Client: An arginine stands out in this site, on a strand where a binder can reach both its side chain and its backbone. The target is a blue (type 1) copper domain-containing protein from Paraburkholderia.

Target sequence: MSLTLVPSTIPAGPVEFTITNESRALKHEFMILPWSSASTALPYDQKAQQVNEARLGDLQGVEDLNPRETVTARLVLKPGRYIAFCNEPGHYRDAMRATLVVNAVK

Starting minibinder, 82 residues: MKEFVLSIEARNKETGKRDYPLVTVSAENKEDAKEKVKKGKAFLEAWAKNRMGFDEFKFMMSLLEVDKKISSISKAVVKLKD

Predicted complex (target, then binder):
């Protein structure tokens, strides 16, 4: 499983994400939050097989993308390092995640 | 007064239609902006329901101060694959 995000570095502020679920069968989602440590895993609920969203701050995203659905979403990102992930059961651990660097603007 | 921007998720539960409008709030600081958003929620929700048919809302409280009008928006492409 993969989540690809291009470009991987953007300026801070409003961002228009064009998000396509290319699966023919599975729901996916695009969740994103500030997360400064690339080596530190998000808090994970082993029983639910999901990231524990209740322990996260500043979480934004688009839930419940149906197979082959495209959604255009405008989100607001302050400067920092971000992780984006799908939180359908099992998908975070199956590497459905990516990093994004958001740079301060002058 | 400063300008703050936030995103709102607006959905129609029956059709699955959704949009992510940006809202700008004039406020003295970030805490003042958050209070104005809280006070204005019911009005914005009613307006969007009446005009656009949305009935489910999430205000994303990651507010960002902007120096000028939002005149450019970065773009990114996301692909989700099994």
């Amino acid at each position: 499983m993969s989540l690809t995000l291009v470009p991987s570095t953007i300026p801070a502020g409003p961002v228009e994400f064009t998000i396509t679920n290319e699966s023919r069968a599975l729901k996916h989602e695009f969740m994103i939050l500030p997360w400064s440590s690339a080596s530190t895993a998000l808090p994970y609920d082993q029983k639910a097989q999901q990231v524990n969203e209740a322990r996260l701050g500043d979480l934004q995203g688009v839930e419940d993308l149906n197979p082959r659905e495209t959604v255009t979403a405008r989100l607001v990102l302050k400067p920092g390092r971000y992780i984006a992930f799908c939180n359908e059961p099992g998908h975070y651990r199956d590497a459905m995640r990516a990093t994004l660097v958001v740079n301060a603007v002058k | 007064m400063k300008e703050f921007v936030l995103s709102i998720e607006a959905r129609n539960k029956e059709t699955g239609k959704r949009d992510y409008p940006l809202v700008t709030v004039s406020a003295e600081n970030k805490e003042d902006a958050k209070e104005k958003v809280k006070k204005g929620k019911a009005f914005l929700e009613a307006w969007a329901k009446n005009r656009m048919g949305f009935d489910e809302f999430k205000f994303m409280m990651s507010l960002l101060e902007v120096d000028k009008k939002i005149s450019s928006i970065s773009k990114a492409v996301v692909k989700l694959k099994d």

How do they fit together?

Consultant: Every structure and binding effect here is a prediction, and nothing is measured. That arginine, target Arg74, meets binder Ser7, Asp19, Tyr20 and Leu22. Binder Arg18 reaches an acidic patch, while binder residues 76 to 81 form a strand that pairs with a target strand on each side. Each mutant is made from, and compared with, the best design so far, called the template.

Client: What does S62Y+K79I do?

Consultant: The modelled interface deteriorates. Binder Ser62 only grazes the target, whereas tyrosine lies against target Asp58, Leu59 and Gln60 and hydrogen-bonds to the backbone there. Binder Ile79 keeps lysine's pairing with target Thr4 but removes a positive charge beside target Glu22, a possible cost.

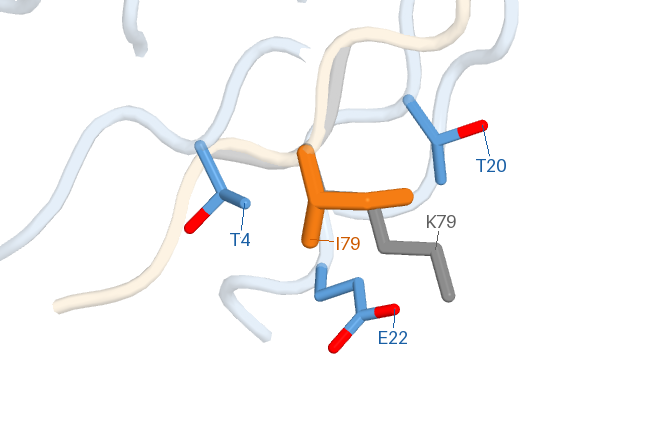
K79I near target Thr4, Thr20 and Glu22, with the old side chain gray, the new one orange and target residues blue. These views use one predicted model apiece and draw its polar contacts as dashes; the description keeps to bonds found in a majority of the models.

Client: And Y20F+S74P?

Consultant: The modelled interface improves, and this mutant becomes the template. Without its hydroxyl, the binder's ring keeps its contacts and adds target Val71, a suitably nonpolar neighbour. Binder Pro74, lacking an amide hydrogen, gives up serine's backbone bond to target Pro14 but rests against target Ile10 and Pro11. Either edit could be responsible.

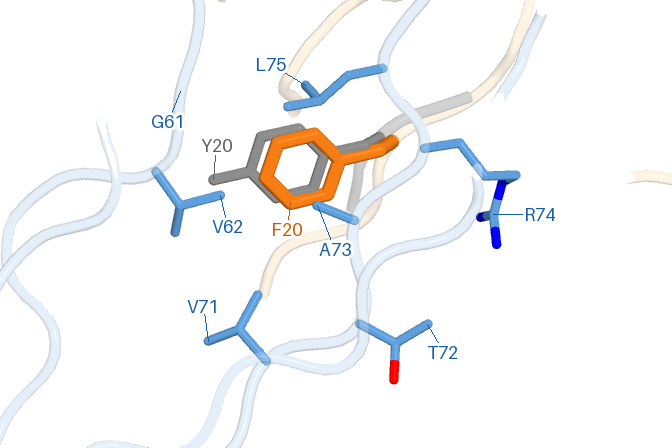
Y20F among target Val62, Val71, Ala73 and Arg74.

Client: How about I73L+V77I?

Consultant: The modelled interface holds steady, so the template stays. Binder Leu73 trades contact with target Val15 for Arg74. Binder Ile77 pairs with target Val6 through its backbone, just as valine does.

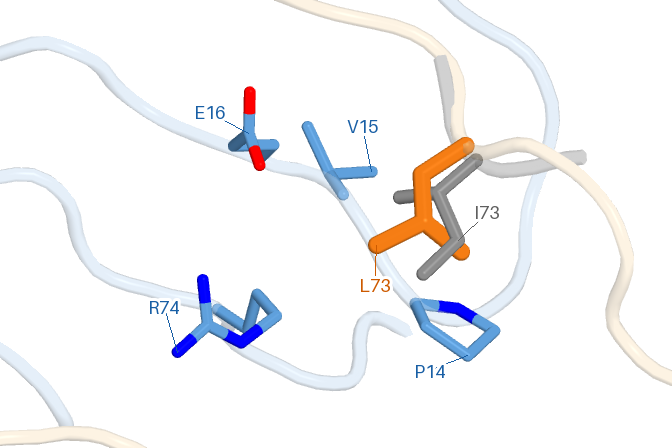
I73L beside target Pro14, Val15, Glu16 and Arg74.

Client: What comes of A76P+K79Q?

Consultant: This pair makes the modelled interface deteriorate. Binder Ala76 forms backbone bonds with target Glu16 and Thr18, and proline loses the one to Glu16, plausibly weakening the strand pairing. Binder Gln79 hydrogen-bonds to target Glu22 but lacks lysine's charge, so it may share the blame.

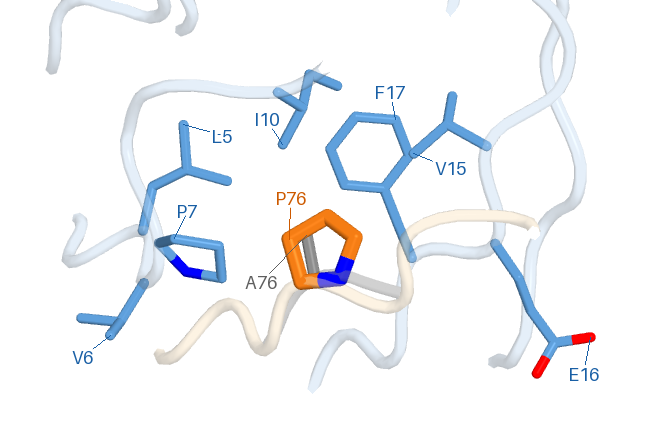
A76P with target Val15, Glu16 and Phe17.

Client: What about S7E+K81R?

Consultant: The modelled interface deteriorates sharply. Binder Ser7 hydrogen-bonds to the backbone of target Arg74. The longer glutamate bonds to target Gln60 and Val76 instead, and binder Phe20 stops leaning on Arg74. Binder Arg81 adds a salt bridge to target Glu22, which does not rescue the mutant.

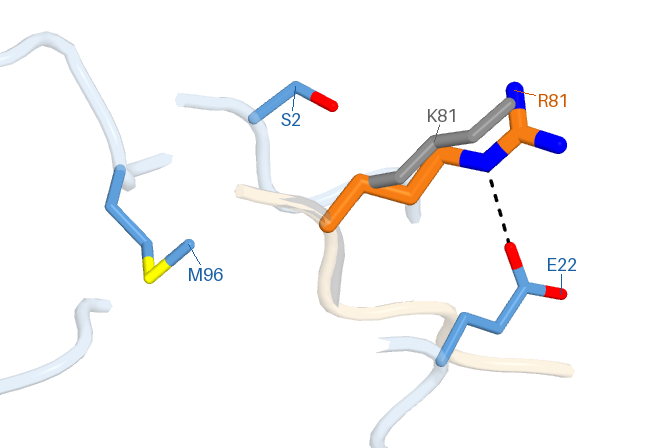
K81R near target Ser2, Glu22 and Met96.

Client: How does E9D+L22Q fare?

Consultant: There is a large deterioration in the modelled interface. Binder position 9 goes from faint contact to none that lasts. Binder Leu22 spans target Pro14 and Arg74, and polar glutamine lets go of Pro14. Arg74 also loses its salt bridge with binder Asp19 and its packing and backbone bond with binder Phe20, suggesting that the leucine helps seat this region.

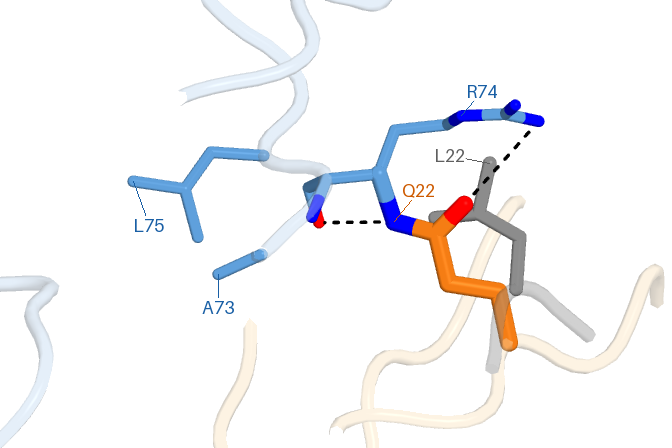
L22Q near target Ala73, Arg74 and Leu75, with the old binder laid onto the new pose.

Client: And V5Y+R18K?

Consultant: Here the modelled interface deteriorates markedly. Binder Lys18 retains the salt bridge to target Glu69 and the bond to Asp64's backbone, but loses the bond to Glu63's, perhaps for want of arginine's broad head. Binder Tyr5 adds target Pro14 to its Val76 contact, while binder Phe20 loses its packing against target Arg74. Either edit may be at fault.

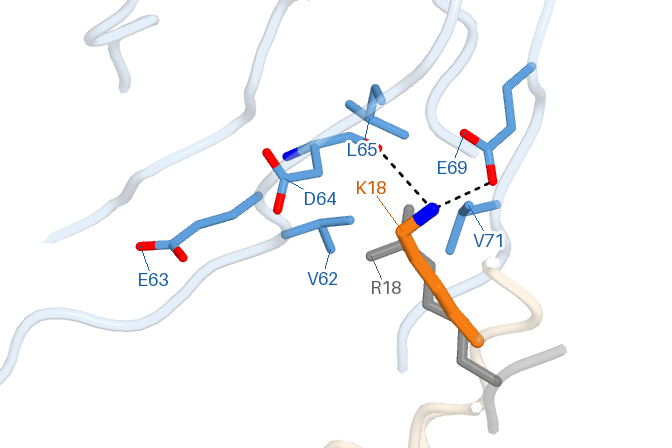
R18K facing target Glu63, Asp64 and Glu69.

Client: What happens with E9Q+M60F?

Consultant: The modelled interface improves, and both edits join the template. Binder Phe60 covers target Gln60 and Leu75 as methionine does, with a broader, stiffer surface. Binder Gln9 only brushes the target but removes a negative charge near target Glu63. Binder Arg11 gains a salt bridge to target Asp64, and binder Phe20 reaches Leu75. Better packing and reduced repulsion are both plausible.

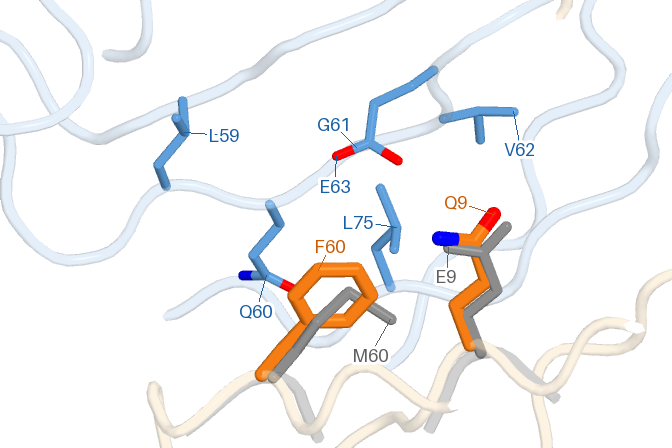
M60F and E9Q around target Gln60, Gly61, Glu63 and Leu75.

Client: What is the result of R51N+I73L?

Consultant: The modelled interface is essentially unchanged, and neither edit is kept. Binder position 51, on a helix, has no lasting target contact either way. Binder Leu73 again exchanges target Val15 for Arg74, while binder Ile70 leaves target Pro14.

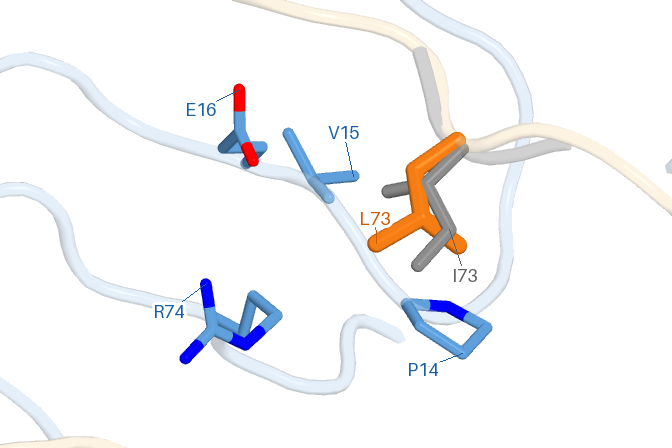
I73L with target Pro14, Val15, Glu16 and Arg74.

Client: And L44I+S62T?

Consultant: The modelled interface stays level, leaving the template as it is. Neither side chain at binder position 44 engages the target. Binder Thr62 preserves the hydrogen bond that serine now makes to target Asp58 and adds contact with target Lys78, to no evident benefit.

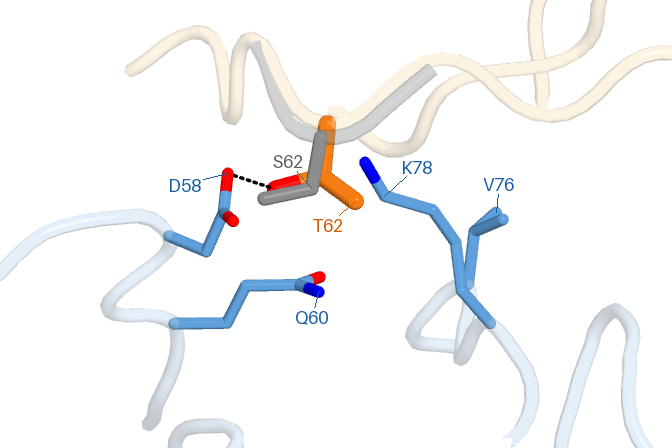
S62T near target Asp58, Gln60 and Lys78.

Client: How about L64Y+V77I?

Consultant: Little changes in the modelled interface, so the template stands. In a binder loop, Tyr64 leaves target Val76 and reaches Ala12 and Pro79, apparently an even trade. Binder Ile77 keeps the backbone pairing with target Val6.

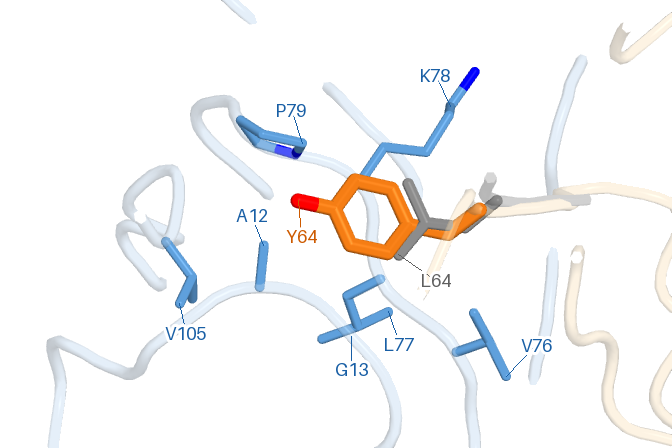
L64Y among target Ala12, Gly13, Val76, Lys78 and Pro79.

Client: What does L6V+S7E do?

Consultant: The modelled interface deteriorates severely. Binder Val6 loses only a glancing touch on target Val76. Binder Glu7 again abandons the backbone of target Arg74, and binder Phe20 and Phe60 both come off target Leu75. Since both mutants carrying S7E fare so poorly, a long acidic side chain probably fits badly here, though neither isolates it.

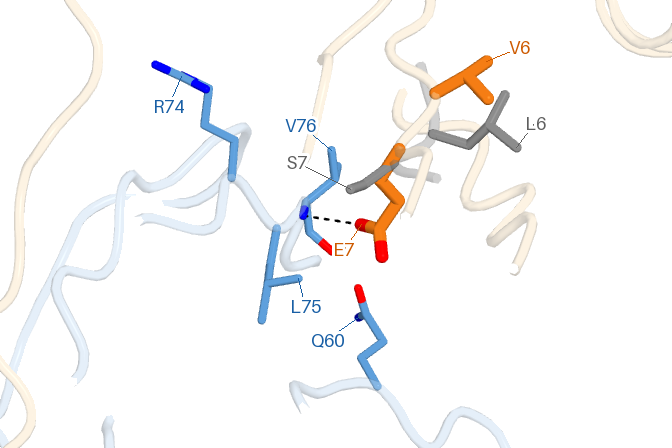
S7E and L6V beside target Arg74, Leu75 and Val76.

Client: What about K30E+V77I?

Consultant: It leaves the modelled interface about the same and is not carried forward. Binder Glu30 forms a salt bridge with target Lys78, where lysine has no stable contact, but binder Leu64 slips off target Gly13 and Val76. Exposed salt bridges often add little because water competes for the charges. Binder Ile77 pairs as before.

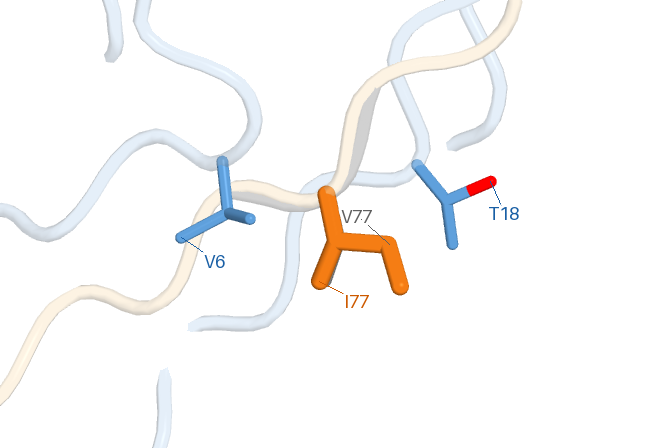
V77I near target Val6 and Thr18.

Client: And V78I+L80W?

Consultant: With these the modelled interface deteriorates. Binder Val78 and Leu80 face a largely nonpolar surface that includes target Leu3, Ile19, Phe30 and Met96. Isoleucine adds target Leu5 and Phe17, and tryptophan reaches as far as target Leu65 and Cys86. Backbone pairing survives, so the contacts alone do not explain the result, although crowding is possible.

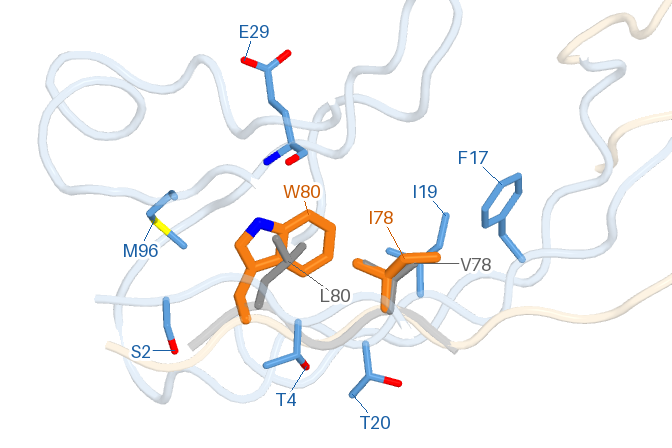
L80W and V78I with target Phe17, Ile19, Thr20 and Met96.

Client: How does L22M+L64N turn out?

Consultant: The modelled interface deteriorates steeply. Binder Met22 shifts from target Pro14 to Val76. Binder Asn64 bonds to the backbone of Val76 but gives up leucine's contacts with target Gly13 and Lys78. Binder Ser7 and Phe20 both lose their hydrogen bonds to target Arg74. As with L22Q, leaving Pro14 accompanies disruption at Arg74, so leucine's shape may matter.

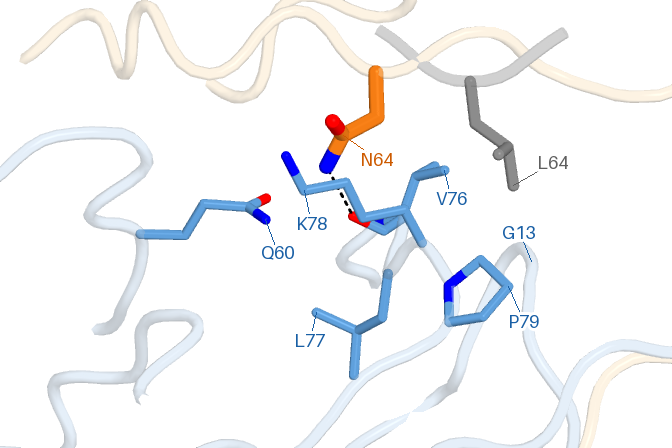
L64N beside target Gly13, Val76 and Lys78.

Client: What comes of R11Q+R18Y?

Consultant: The result is a deterioration of the modelled interface. Binder Gln11 drops the salt bridge to target Asp64. Binder Tyr18 lies against target Val62 and Val71 and still bonds to Asp64's backbone, but forfeits the links to target Glu63 and Glu69. Removing positive charge opposite this acidic patch is the likely cost.

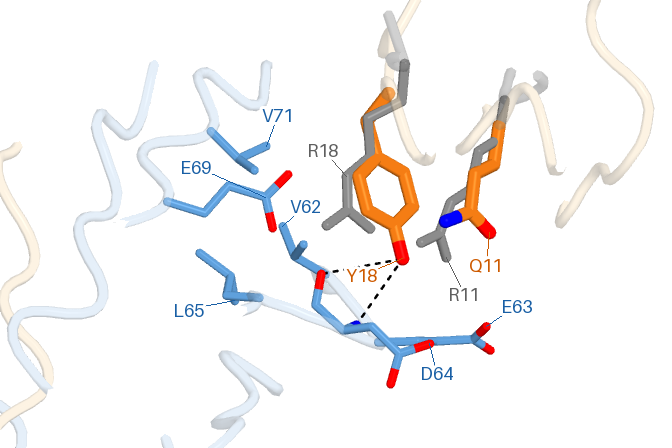
R18Y and R11Q facing target Glu63, Asp64, Glu69 and Val71.

Client: And R18L+P74Q?

Consultant: The modelled interface deteriorates greatly. Binder Leu18 can make none of arginine's polar side-chain bonds and only skims the target. The salt bridge from binder Arg11 and the backbone bond from binder Phe20 also go. Binder Gln74 loses target Ile10 but restores backbone pairing with target Pro14, so R18L is the likelier cause.

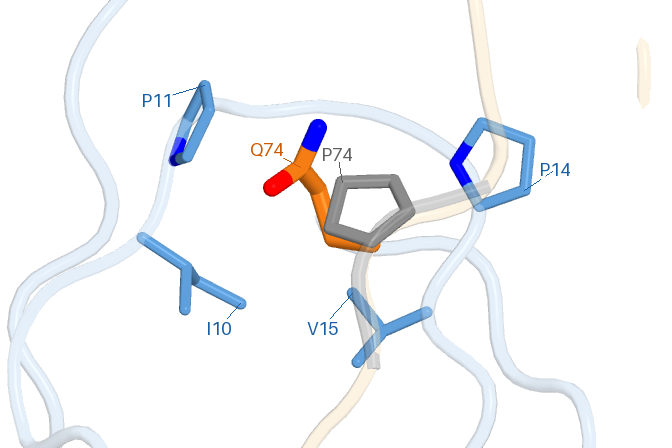
P74Q near target Ile10, Pro11, Pro14 and Val15.

Client: What happens with F20Y+V77I?

Consultant: The modelled interface is much the same, and the template is retained. Binder Tyr20 loses target Val71 and Leu75 but holds Val62, Ala73 and Arg74, and binder Ile77 pairs as usual. This hints that the earlier gain from Y20F+S74P owes something to the proline, though the surrounding sequence now differs.

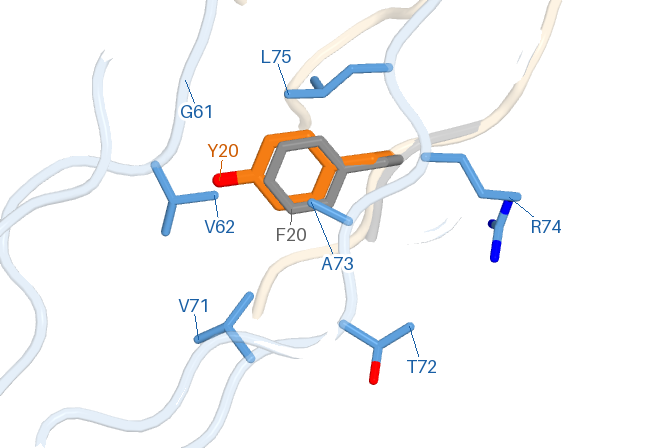
F20Y among target Val62, Val71, Ala73, Arg74 and Leu75.

Client: How about F20H+V77Y?

Consultant: The modelled interface deteriorates by a wide margin. Binder His20, smaller and more polar, keeps a backbone bond with target Arg74 but no longer packs against it, Val71 or Leu75. Binder Tyr77 adds contact with target Thr18, while binder Pro74 leaves target Ile10. Lost ring packing is a reasonable explanation, but the bulky tyrosine could contribute.

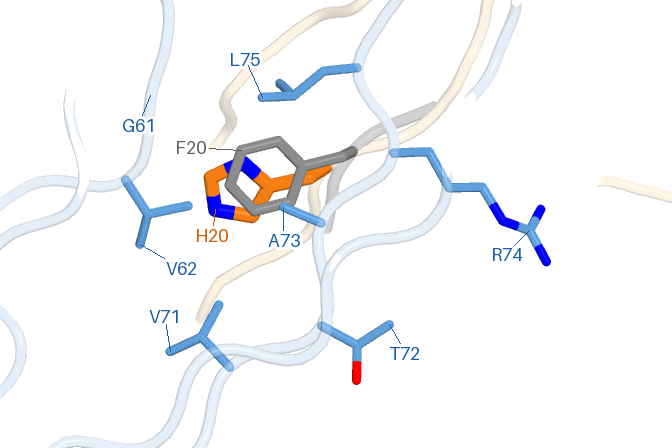
F20H with target Val62, Val71, Ala73, Arg74 and Leu75.

Client: Which design comes out best?

Consultant: The template carrying E9Q+Y20F+M60F+S74P. Its modelled interface is greatly improved over the start and is confidently predicted.

Its sequence is: MKEFVLSIQARNKETGKRDFPLVTVSAENKEDAKEKVKKGKAFLEAWAKNRMGFDEFKFFMSLLEVDKKISSIPKAVVKLKD

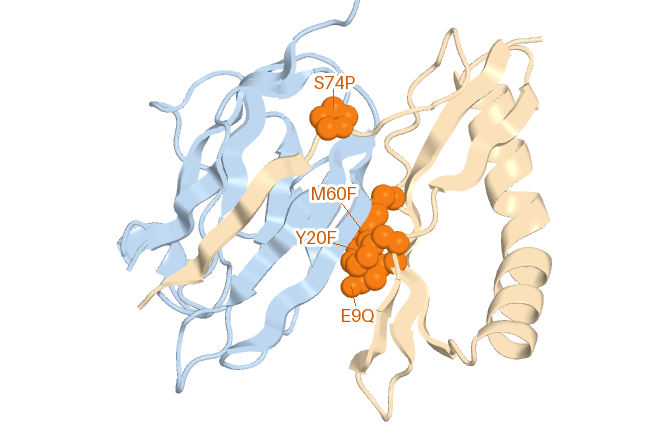
The whole final complex, with the target pale blue, the binder pale orange and side chains that differ from the start as orange spheres.

Client: So what does this target want from a binder?

Consultant: Because the edits come in pairs, preferences at single positions are inferences. Around target Arg74, the predictions favor a small hydrogen-bonding serine at binder position 7, phenylalanine or tyrosine at 20 and leucine at 22. Every large deterioration comes with some lost contact at Arg74. Opposite target Glu63, Asp64 and Glu69, they favor binder Arg18, supported by Arg11. Neutral binder Gln9 and aromatic Phe60 are favored together.

Along the binder's terminal strand, they favor intact backbone pairing, with alanine at 76, modest nonpolar side chains at 78 and 80, and possibly lysine at 79. Proline suits the loop at binder position 74, and binder positions 62, 73 and 77 tolerate conservative swaps.

The predictions argue against a binder with glutamate at 7, a replacement for Arg18 or Leu22, histidine at 20, proline at 76, or extra bulk at 78 and 80 together, even when the edit adds contacts.